Side-chain choices in a minibinder against a DUF3848 protein

How does a small protein hold on to a surface where oily and charged side chains lie side by side? Burying hydrocarbon is favorable, but a polar group stripped of its water needs a new partner. That was the problem posed by a largely helical site on a bacterial DUF3848 domain-containing protein.

The target sequence was: MDVKELKKLLLNRLYIELQLFKDVILQQEKEEIYKSSYKIEVFANIYEILLEGVEQLDEGTVRGLLRQRFSILDALYQEWLTRSDCIFDELAAYVGGELEAIAQAGSHKDGKEAADGTGTDQAA

The starting design, a minibinder of 71 residues, was: LNEEEVAGLSPPERREHLRQEVIAISAEAIRILMGKENQEEVDAYLARLAQAQNVLQAYEYFVDTFIELVN

The predicted pose of the binder on its target:
């Protein structure tokens, strides 16, 4: 089987996994769906990243993904969670920079700009 | 899942539509994996796939079929 056929199989599998995930989420009550918003967003992002990068994958990587016995998307998401303690650092830095700019504009009305947008160490 | 085709369907009806879509996609994948010369074996895999009672079973069958045929 050539790598083009393997990539087609991978794309089909990823599509099914995303639809299965959506189906599971939509069976929940509204409050539980709301609580899943981070997972929903990360799953969609992982899916899009894989779609955009599939043509660049070598055969070994494609075969390795297809050999996983459970969801590729969920496996990547779970791995992301073990490594994602820094995800809020970047957002906190952005928000901190915006708050600094707002504070400077408020105290002098004009003239102060936020630094480079690198914020404080505040986590979510 | 085609959003326009499922608009107005209840949650159970949407799940049935999704189950059928997953089966169709999985059937295409099985035909790709096995080629044209193995039609009797293809039909056996498709018959097993058609027994899937929900989206998860259809997906699990697709994954297991890939592992059996490519490994």
């Amino acid at each position: 089987m050539d790598v083009k056929e393997l990539k087609k199989l991978l794309l089909n599998r990823l599509y099914i996994e995303l639809q299965l995930f959506k189906d599971v989420i939509l069976q929940q009550e509204k409050e539980e769906i709301y609580k899943s918003s981070y997972k929903i967003e990360v799953f969609a992002n992982i899916y899009e990243i894989l779609l955009e990068g599939v043509e660049q994958l070598d055969e070994g990587t494609v075969r390795g993904l297809l050999r996983q016995r459970f969801s590729i998307l969920d496996a990547l998401y779970q791995e992301w969670l073990t490594r994602s303690d820094c995800i809020f650092d970047e957002l906190a830095a952005y928000v901190g920079g915006e708050l600094e700019a707002i504070a400077q504009a408020g105290s002098h009305k004009d003239g102060k700009e936020a630094a480079d947008g690198t914020g404080t160490d505040q986590a979510a | 899942l085609n959003e326009e085709e499922v608009a107005g369907l209840s949650p159970p009806e949407r799940r049935e539509h999704l189950r059928q879509e997953v089966i169709a996609i999985s059937a295409e994948a099985i035909r790709i994996l096995m080629g044209k010369e193995n039609q009797e074996e293809v039909d056996a895999y498709l018959a097993r796939l058609a027994q899937a009672q929900n989206v998860l079973q259809a997906y699990e069958y697709f994954v297991d079929t890939f592992i059996e045929l490519v490994n």

The binder faced the target mainly with its second and fourth helices. All structures and outcomes were computed rather than measured, with each substitution's effect inferred from how a predictive model rated the interface. Each variant was made from the best design so far and compared with it.

The first variant, Y59E in helix 4, was a far poorer predicted binder. The binder's Tyr59 had lain against target Ile16, Glu17 and Leu20 and hydrogen-bonded to Arg13 and Glu17. With glutamate, the model found no reliable binding arrangement. Losing the ring and bringing a negative charge toward Glu17 could both have contributed.

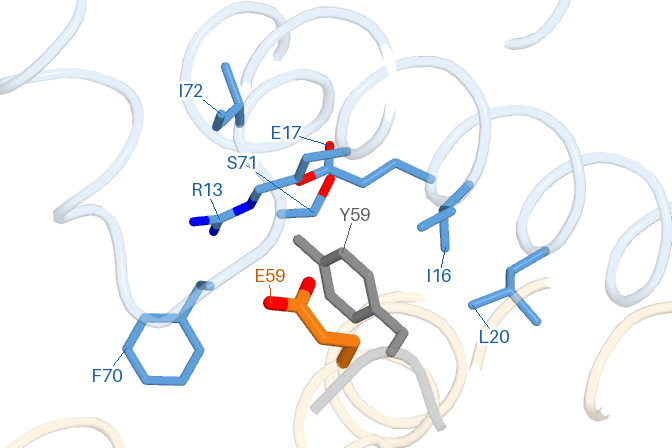
Y59E, with the old side chain in gray, the new one in orange and target residues, including Arg13, Ile16, Glu17 and Leu20, in blue. Dashes in these pictures mark polar contacts in a single prediction; a bond that most other predictions lack is treated as absent in the text.

V63A, one turn along, was predicted to be harmful. The valine had rested against target Arg13 and Arg69, and the alanine variant could not be placed with confidence. Arginine has a hydrocarbon stem beneath its charged tip, and a lone methyl group was probably too small to cover those stems.

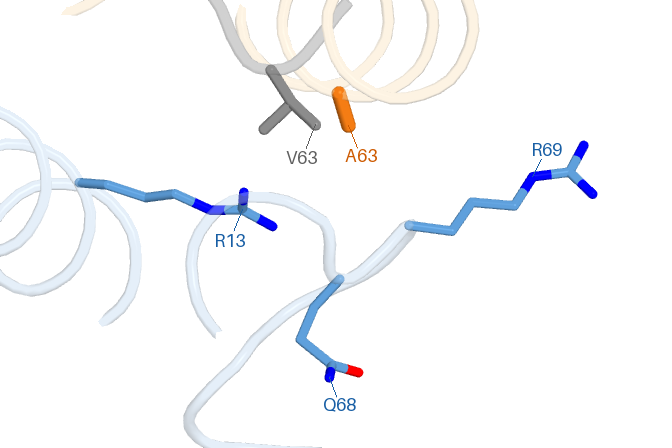
V63A with target Arg13, Gln68 and Arg69.

With F66E, further along helix 4, predicted affinity was much lower. Phenylalanine had met target Leu9 and Leu66, which offered nothing to compensate a buried carboxylate. That mismatch was the likely cause, although the new geometry was uncertain.

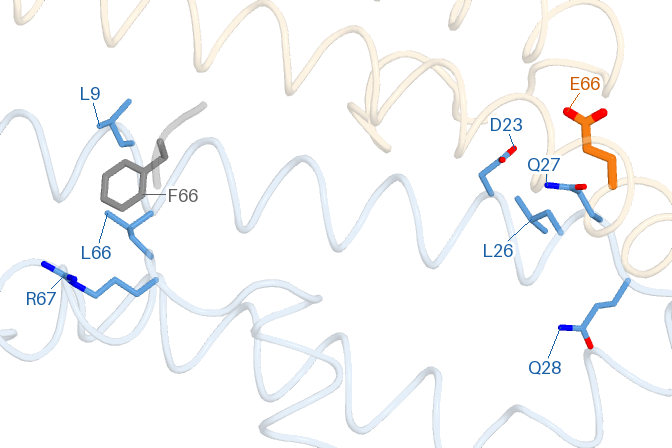
F66E laid onto the earlier design's pose, with target residues including Leu9, Leu66 and Arg67.

V22E, in helix 2, underperformed in silico. Valine had made a hydrophobic contact with target Ile16, and no dependable complex emerged with glutamate. Presumably a charge was again ill suited to a nonpolar partner.

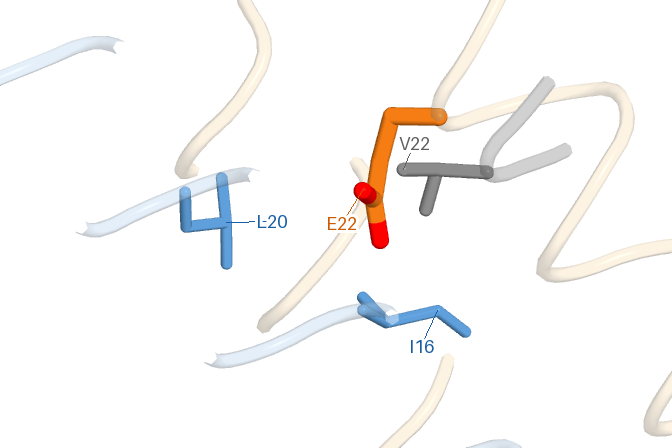
V22E with target Ile16 and Leu20.

N71S, at the binder's C-terminus, was predicted to be harmless but brought no gain. Asparagine had only grazed target Arg67, and serine made no lasting contact, so little seemed to be at stake.

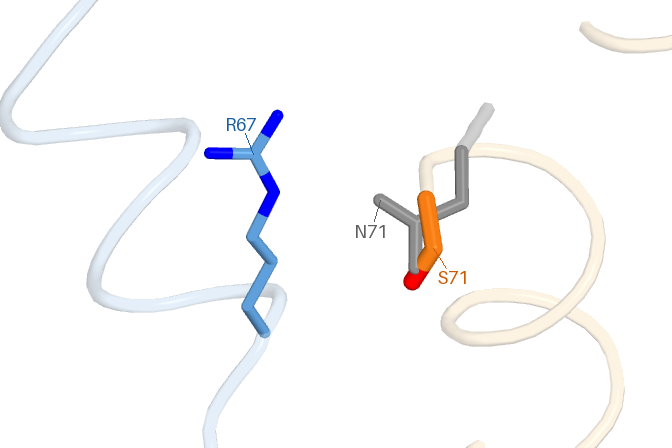
N71S with target Arg67.

F66W gave a poorer predicted binder, with no well-defined position on the target. Tryptophan is still largely hydrophobic, so size or shape was the likelier problem: its double ring may not have fitted where phenylalanine met target Leu9 and Leu66. The starting design remained the best so far.

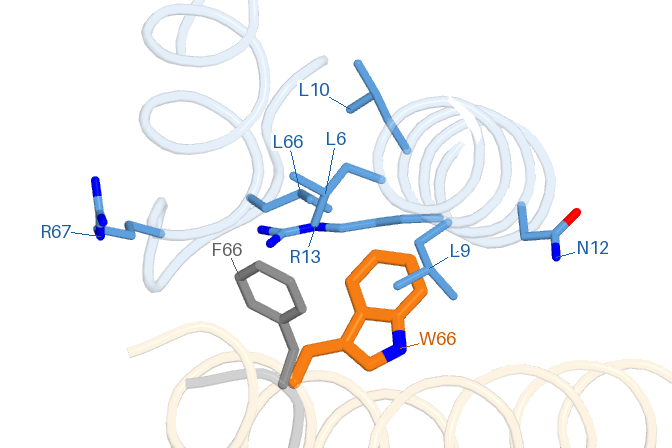
F66W with target residues including Leu9, Arg13 and Leu66.

F66L was predicted to be helpful and was carried forward. The new leucine kept the contact with target Leu9 and touched Arg13 in place of the target's Leu66. Meanwhile, binder Val70 gained contacts with target Arg63 and Leu66. A smaller hydrophobic side chain may have let the end of the binder settle closer.

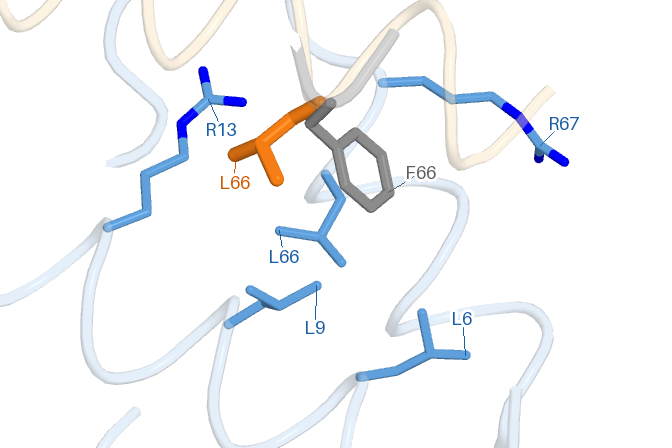
F66L with target residues including Leu9, Arg13 and Leu66.

R15E, in helix 2, left predicted affinity about the same and was not kept. Arginine had lain against target Asp23 and Gln27. Glutamate hydrogen-bonded to Gln27 but sat near the like charge of Asp23, while binder Leu18 and Ile32 picked up contacts with target Asp23 and Glu5, respectively. The gains may have offset the repulsion.

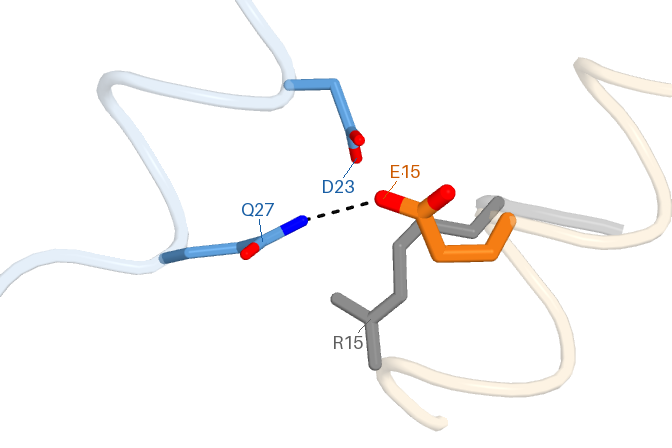
R15E with target Asp23 and Gln27.

V55A, in helix 4, gave a far better predicted binder and joined F66L in the best design so far. Valine had pressed against target Leu20, whereas alanine only brushed it. Elsewhere, binder Leu18 gained a contact with target Asp23, and binder Val70 lost its contact with target Arg63. These shifts did not obviously explain so large a gain, though the branched valine may have crowded the interface.

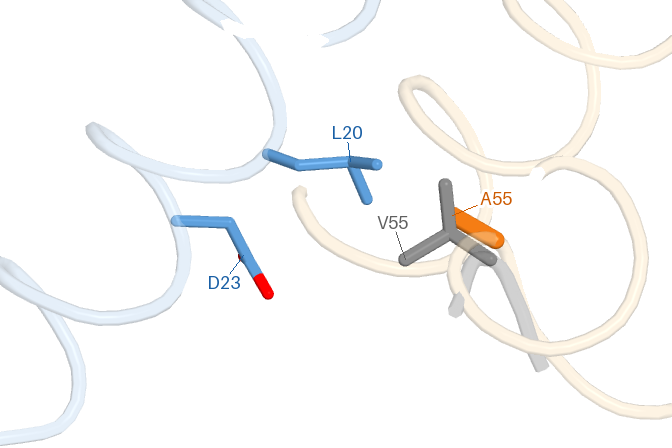
V55A with target Leu20 and Asp23.

N2S, in the binder's N-terminal loop, was predicted to be severely damaging and left the binding mode unresolved. Asparagine had made only a glancing contact with target Tyr15, so the contacts did not account for this result.

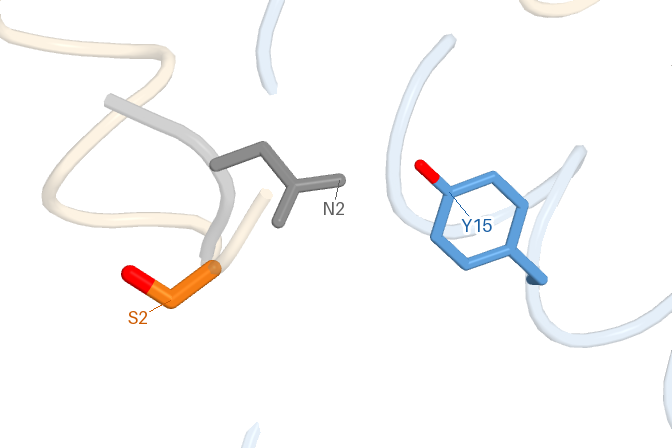
N2S laid onto the earlier design's pose, with target Tyr15.

A55G was predicted to be tolerated, with no advantage, so alanine stayed. Both residues only skimmed target Leu20. Taken with the valine result, this suggested that being small mattered more here than making contact.

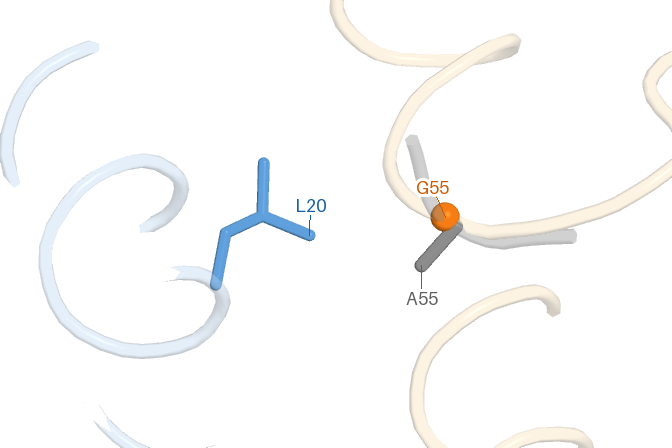
A55G with target Leu20.

E3Y, in helix 1, made no real difference in silico. Glutamate had scarcely reached target Lys22, and tyrosine found no consistent partner. A large ring apparently added nothing at the fringe of the site.

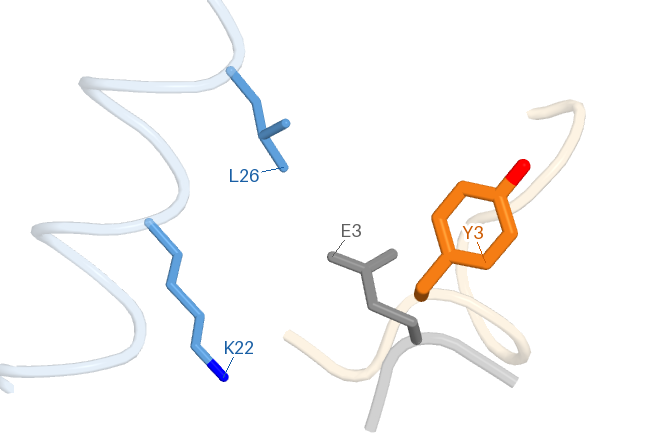
E3Y with target Lys22 and Leu26.

V63F lowered predicted affinity sharply. Valine had fitted against target Arg13 and Arg69, but with phenylalanine the model could not settle on a complex. Since alanine had also fared worse, this spot seemed to call for an intermediate size.

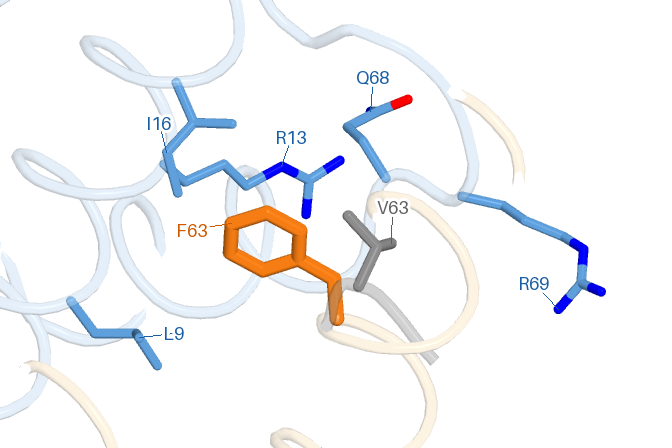
V63F with target residues including Arg13 and Arg69.

R15Y was predicted to be very harmful, and the arginine's contacts with target Asp23 and Gln27 gave way to an uncertain arrangement. Because glutamate had been tolerated, loss of positive charge was an unlikely explanation. A rigid ring may have suited this polar patch less well than a flexible chain.

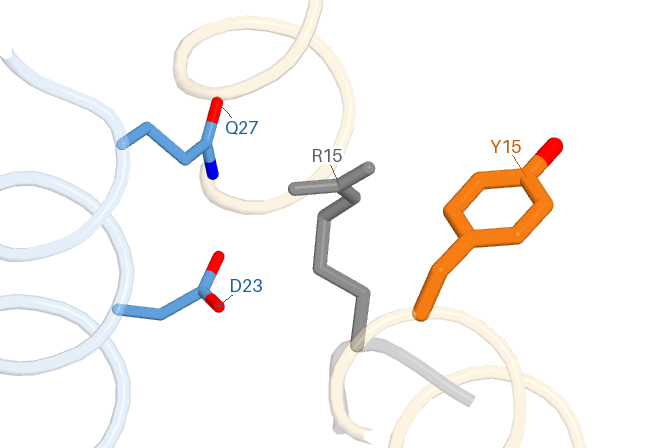
R15Y laid onto the earlier design's pose, with target Asp23 and Gln27.

Y59M underperformed by a wide margin in silico. Methionine still lay against target Ile16, Glu17 and Leu20, but the tyrosine's hydrogen bond to Glu17 was gone. Touching the same neighbors was apparently not enough without the hydroxyl, the flat ring or both.

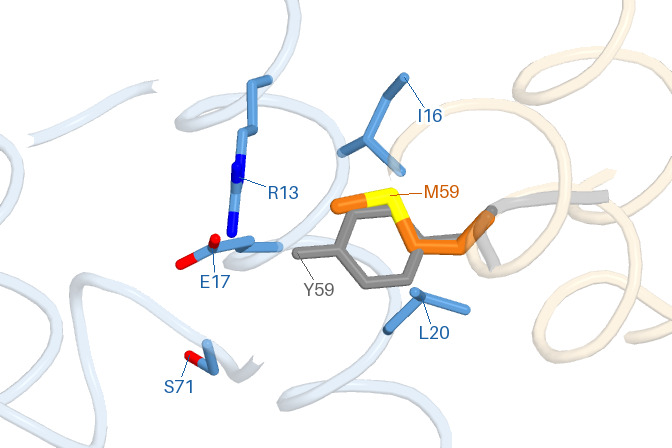
Y59M with target residues including Ile16, Glu17 and Leu20.

A29S, in helix 2, was predicted to be advantageous and was kept alongside V55A/F66L. Alanine had hardly reached target Leu9 and Asn12, whereas serine hydrogen-bonded to Asn12. Packing shifted too: target Leu9 gained binder Ile32 and lost binder Leu66, which now met the target's own Leu66, and binder Leu18 lost contact with target Gln19 and Leu20. Giving the Asn12 amide a partner with little added bulk plausibly drove the gain.

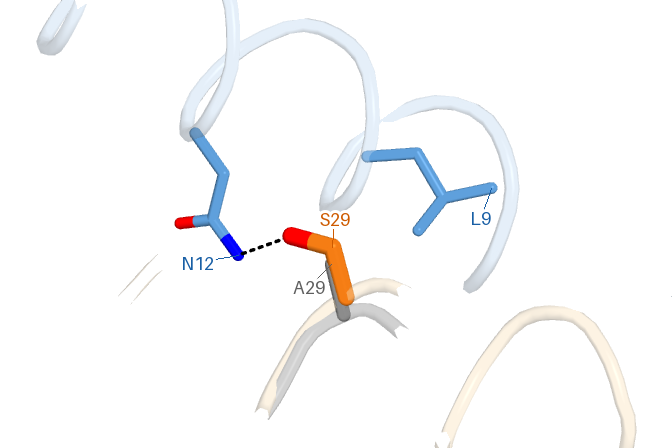
A29S with target Leu9 and Asn12.

With L1H, at the binder's N-terminus, predicted affinity was essentially unchanged, and leucine stayed. In the best design so far it had no persistent contact, and histidine merely brushed target Tyr15, probably too lightly to matter.

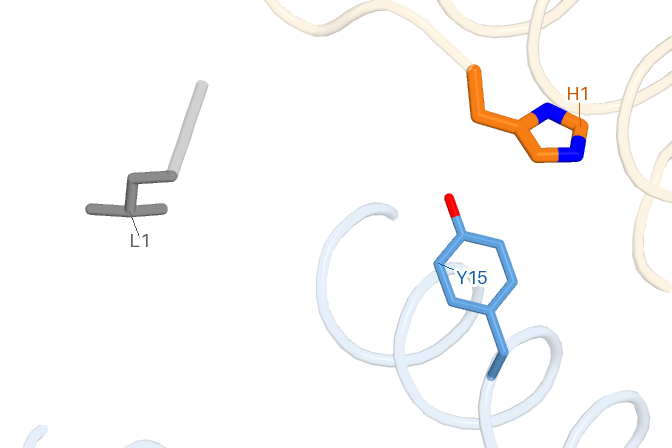
L1H with target Tyr15, the old binder laid onto the new pose.

L56T, in helix 4, was predicted to be neutral and was not adopted. Leucine had leaned on target Leu20 in the starting design, but by now it touched only lightly, as did threonine. There was seemingly little packing to lose.

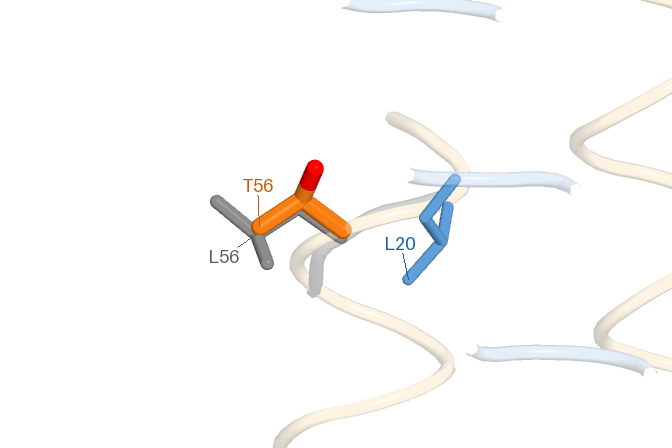
L56T with target Leu20.

Y59D was a much poorer predicted binder, with no trustworthy placement. It removed the ring that covered target Ile16, Glu17 and Leu20, along with the tyrosine's hydrogen bonds to Arg13 and Glu17. Like glutamate, aspartate probably offered too little nonpolar surface and an unwelcome charge near Glu17.

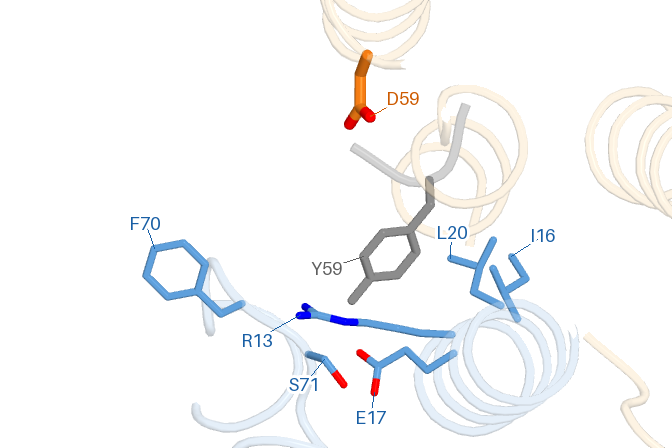
Y59D laid onto the earlier design's pose, with target residues including Arg13, Ile16, Glu17 and Leu20.

The best design overall was A29S/V55A/F66L, which far outperformed the start in silico and had a confidently predicted interface.

Its sequence was: LNEEEVAGLSPPERREHLRQEVIAISAESIRILMGKENQEEVDAYLARLAQAQNALQAYEYFVDTLIELVN

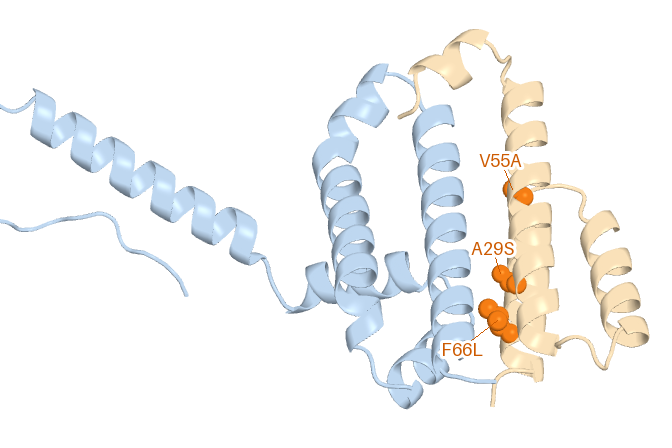
The whole final complex, with the target in pale blue, the binder in pale orange and side chains that differ from the start as orange spheres.

So what did this target want from a binder? The predictions favored hydrophobic packing from two helices, interspersed with well-placed polar partners. On helix 2, Val22 and Ile25 covered target Ile16, and binder Ile32 and Leu33 met target Leu9. Binder Glu21 and Ser29 hydrogen-bonded to target Tyr15 and Asn12, respectively. On helix 4, Phe62 lay against target Arg13 and Ile16, and binder Asp64 formed a salt bridge with target Arg69. Binder Ile67, Val70 and Asn71 added backbone hydrogen bonds with target Arg67 or Arg63. Most of these positions were never varied, so their preferences remained untested.

Among the positions that were varied, the predictions favored tyrosine at binder position 59 for both packing and hydrogen bonding, valine at 22 and 63, leucine at 66, serine at 29 and a very small residue at 55. They disfavored acidic side chains at 22, 59 and 66, methionine at 59, alanine or phenylalanine at 63, tryptophan at 66, tyrosine at 15 and, for unclear reasons, serine at 2. The substitutions tried at 1, 3, 56 and 71 mattered little. Overall, predicted affinity benefited more from matching each side chain's size and polarity to its place than from adding bulk.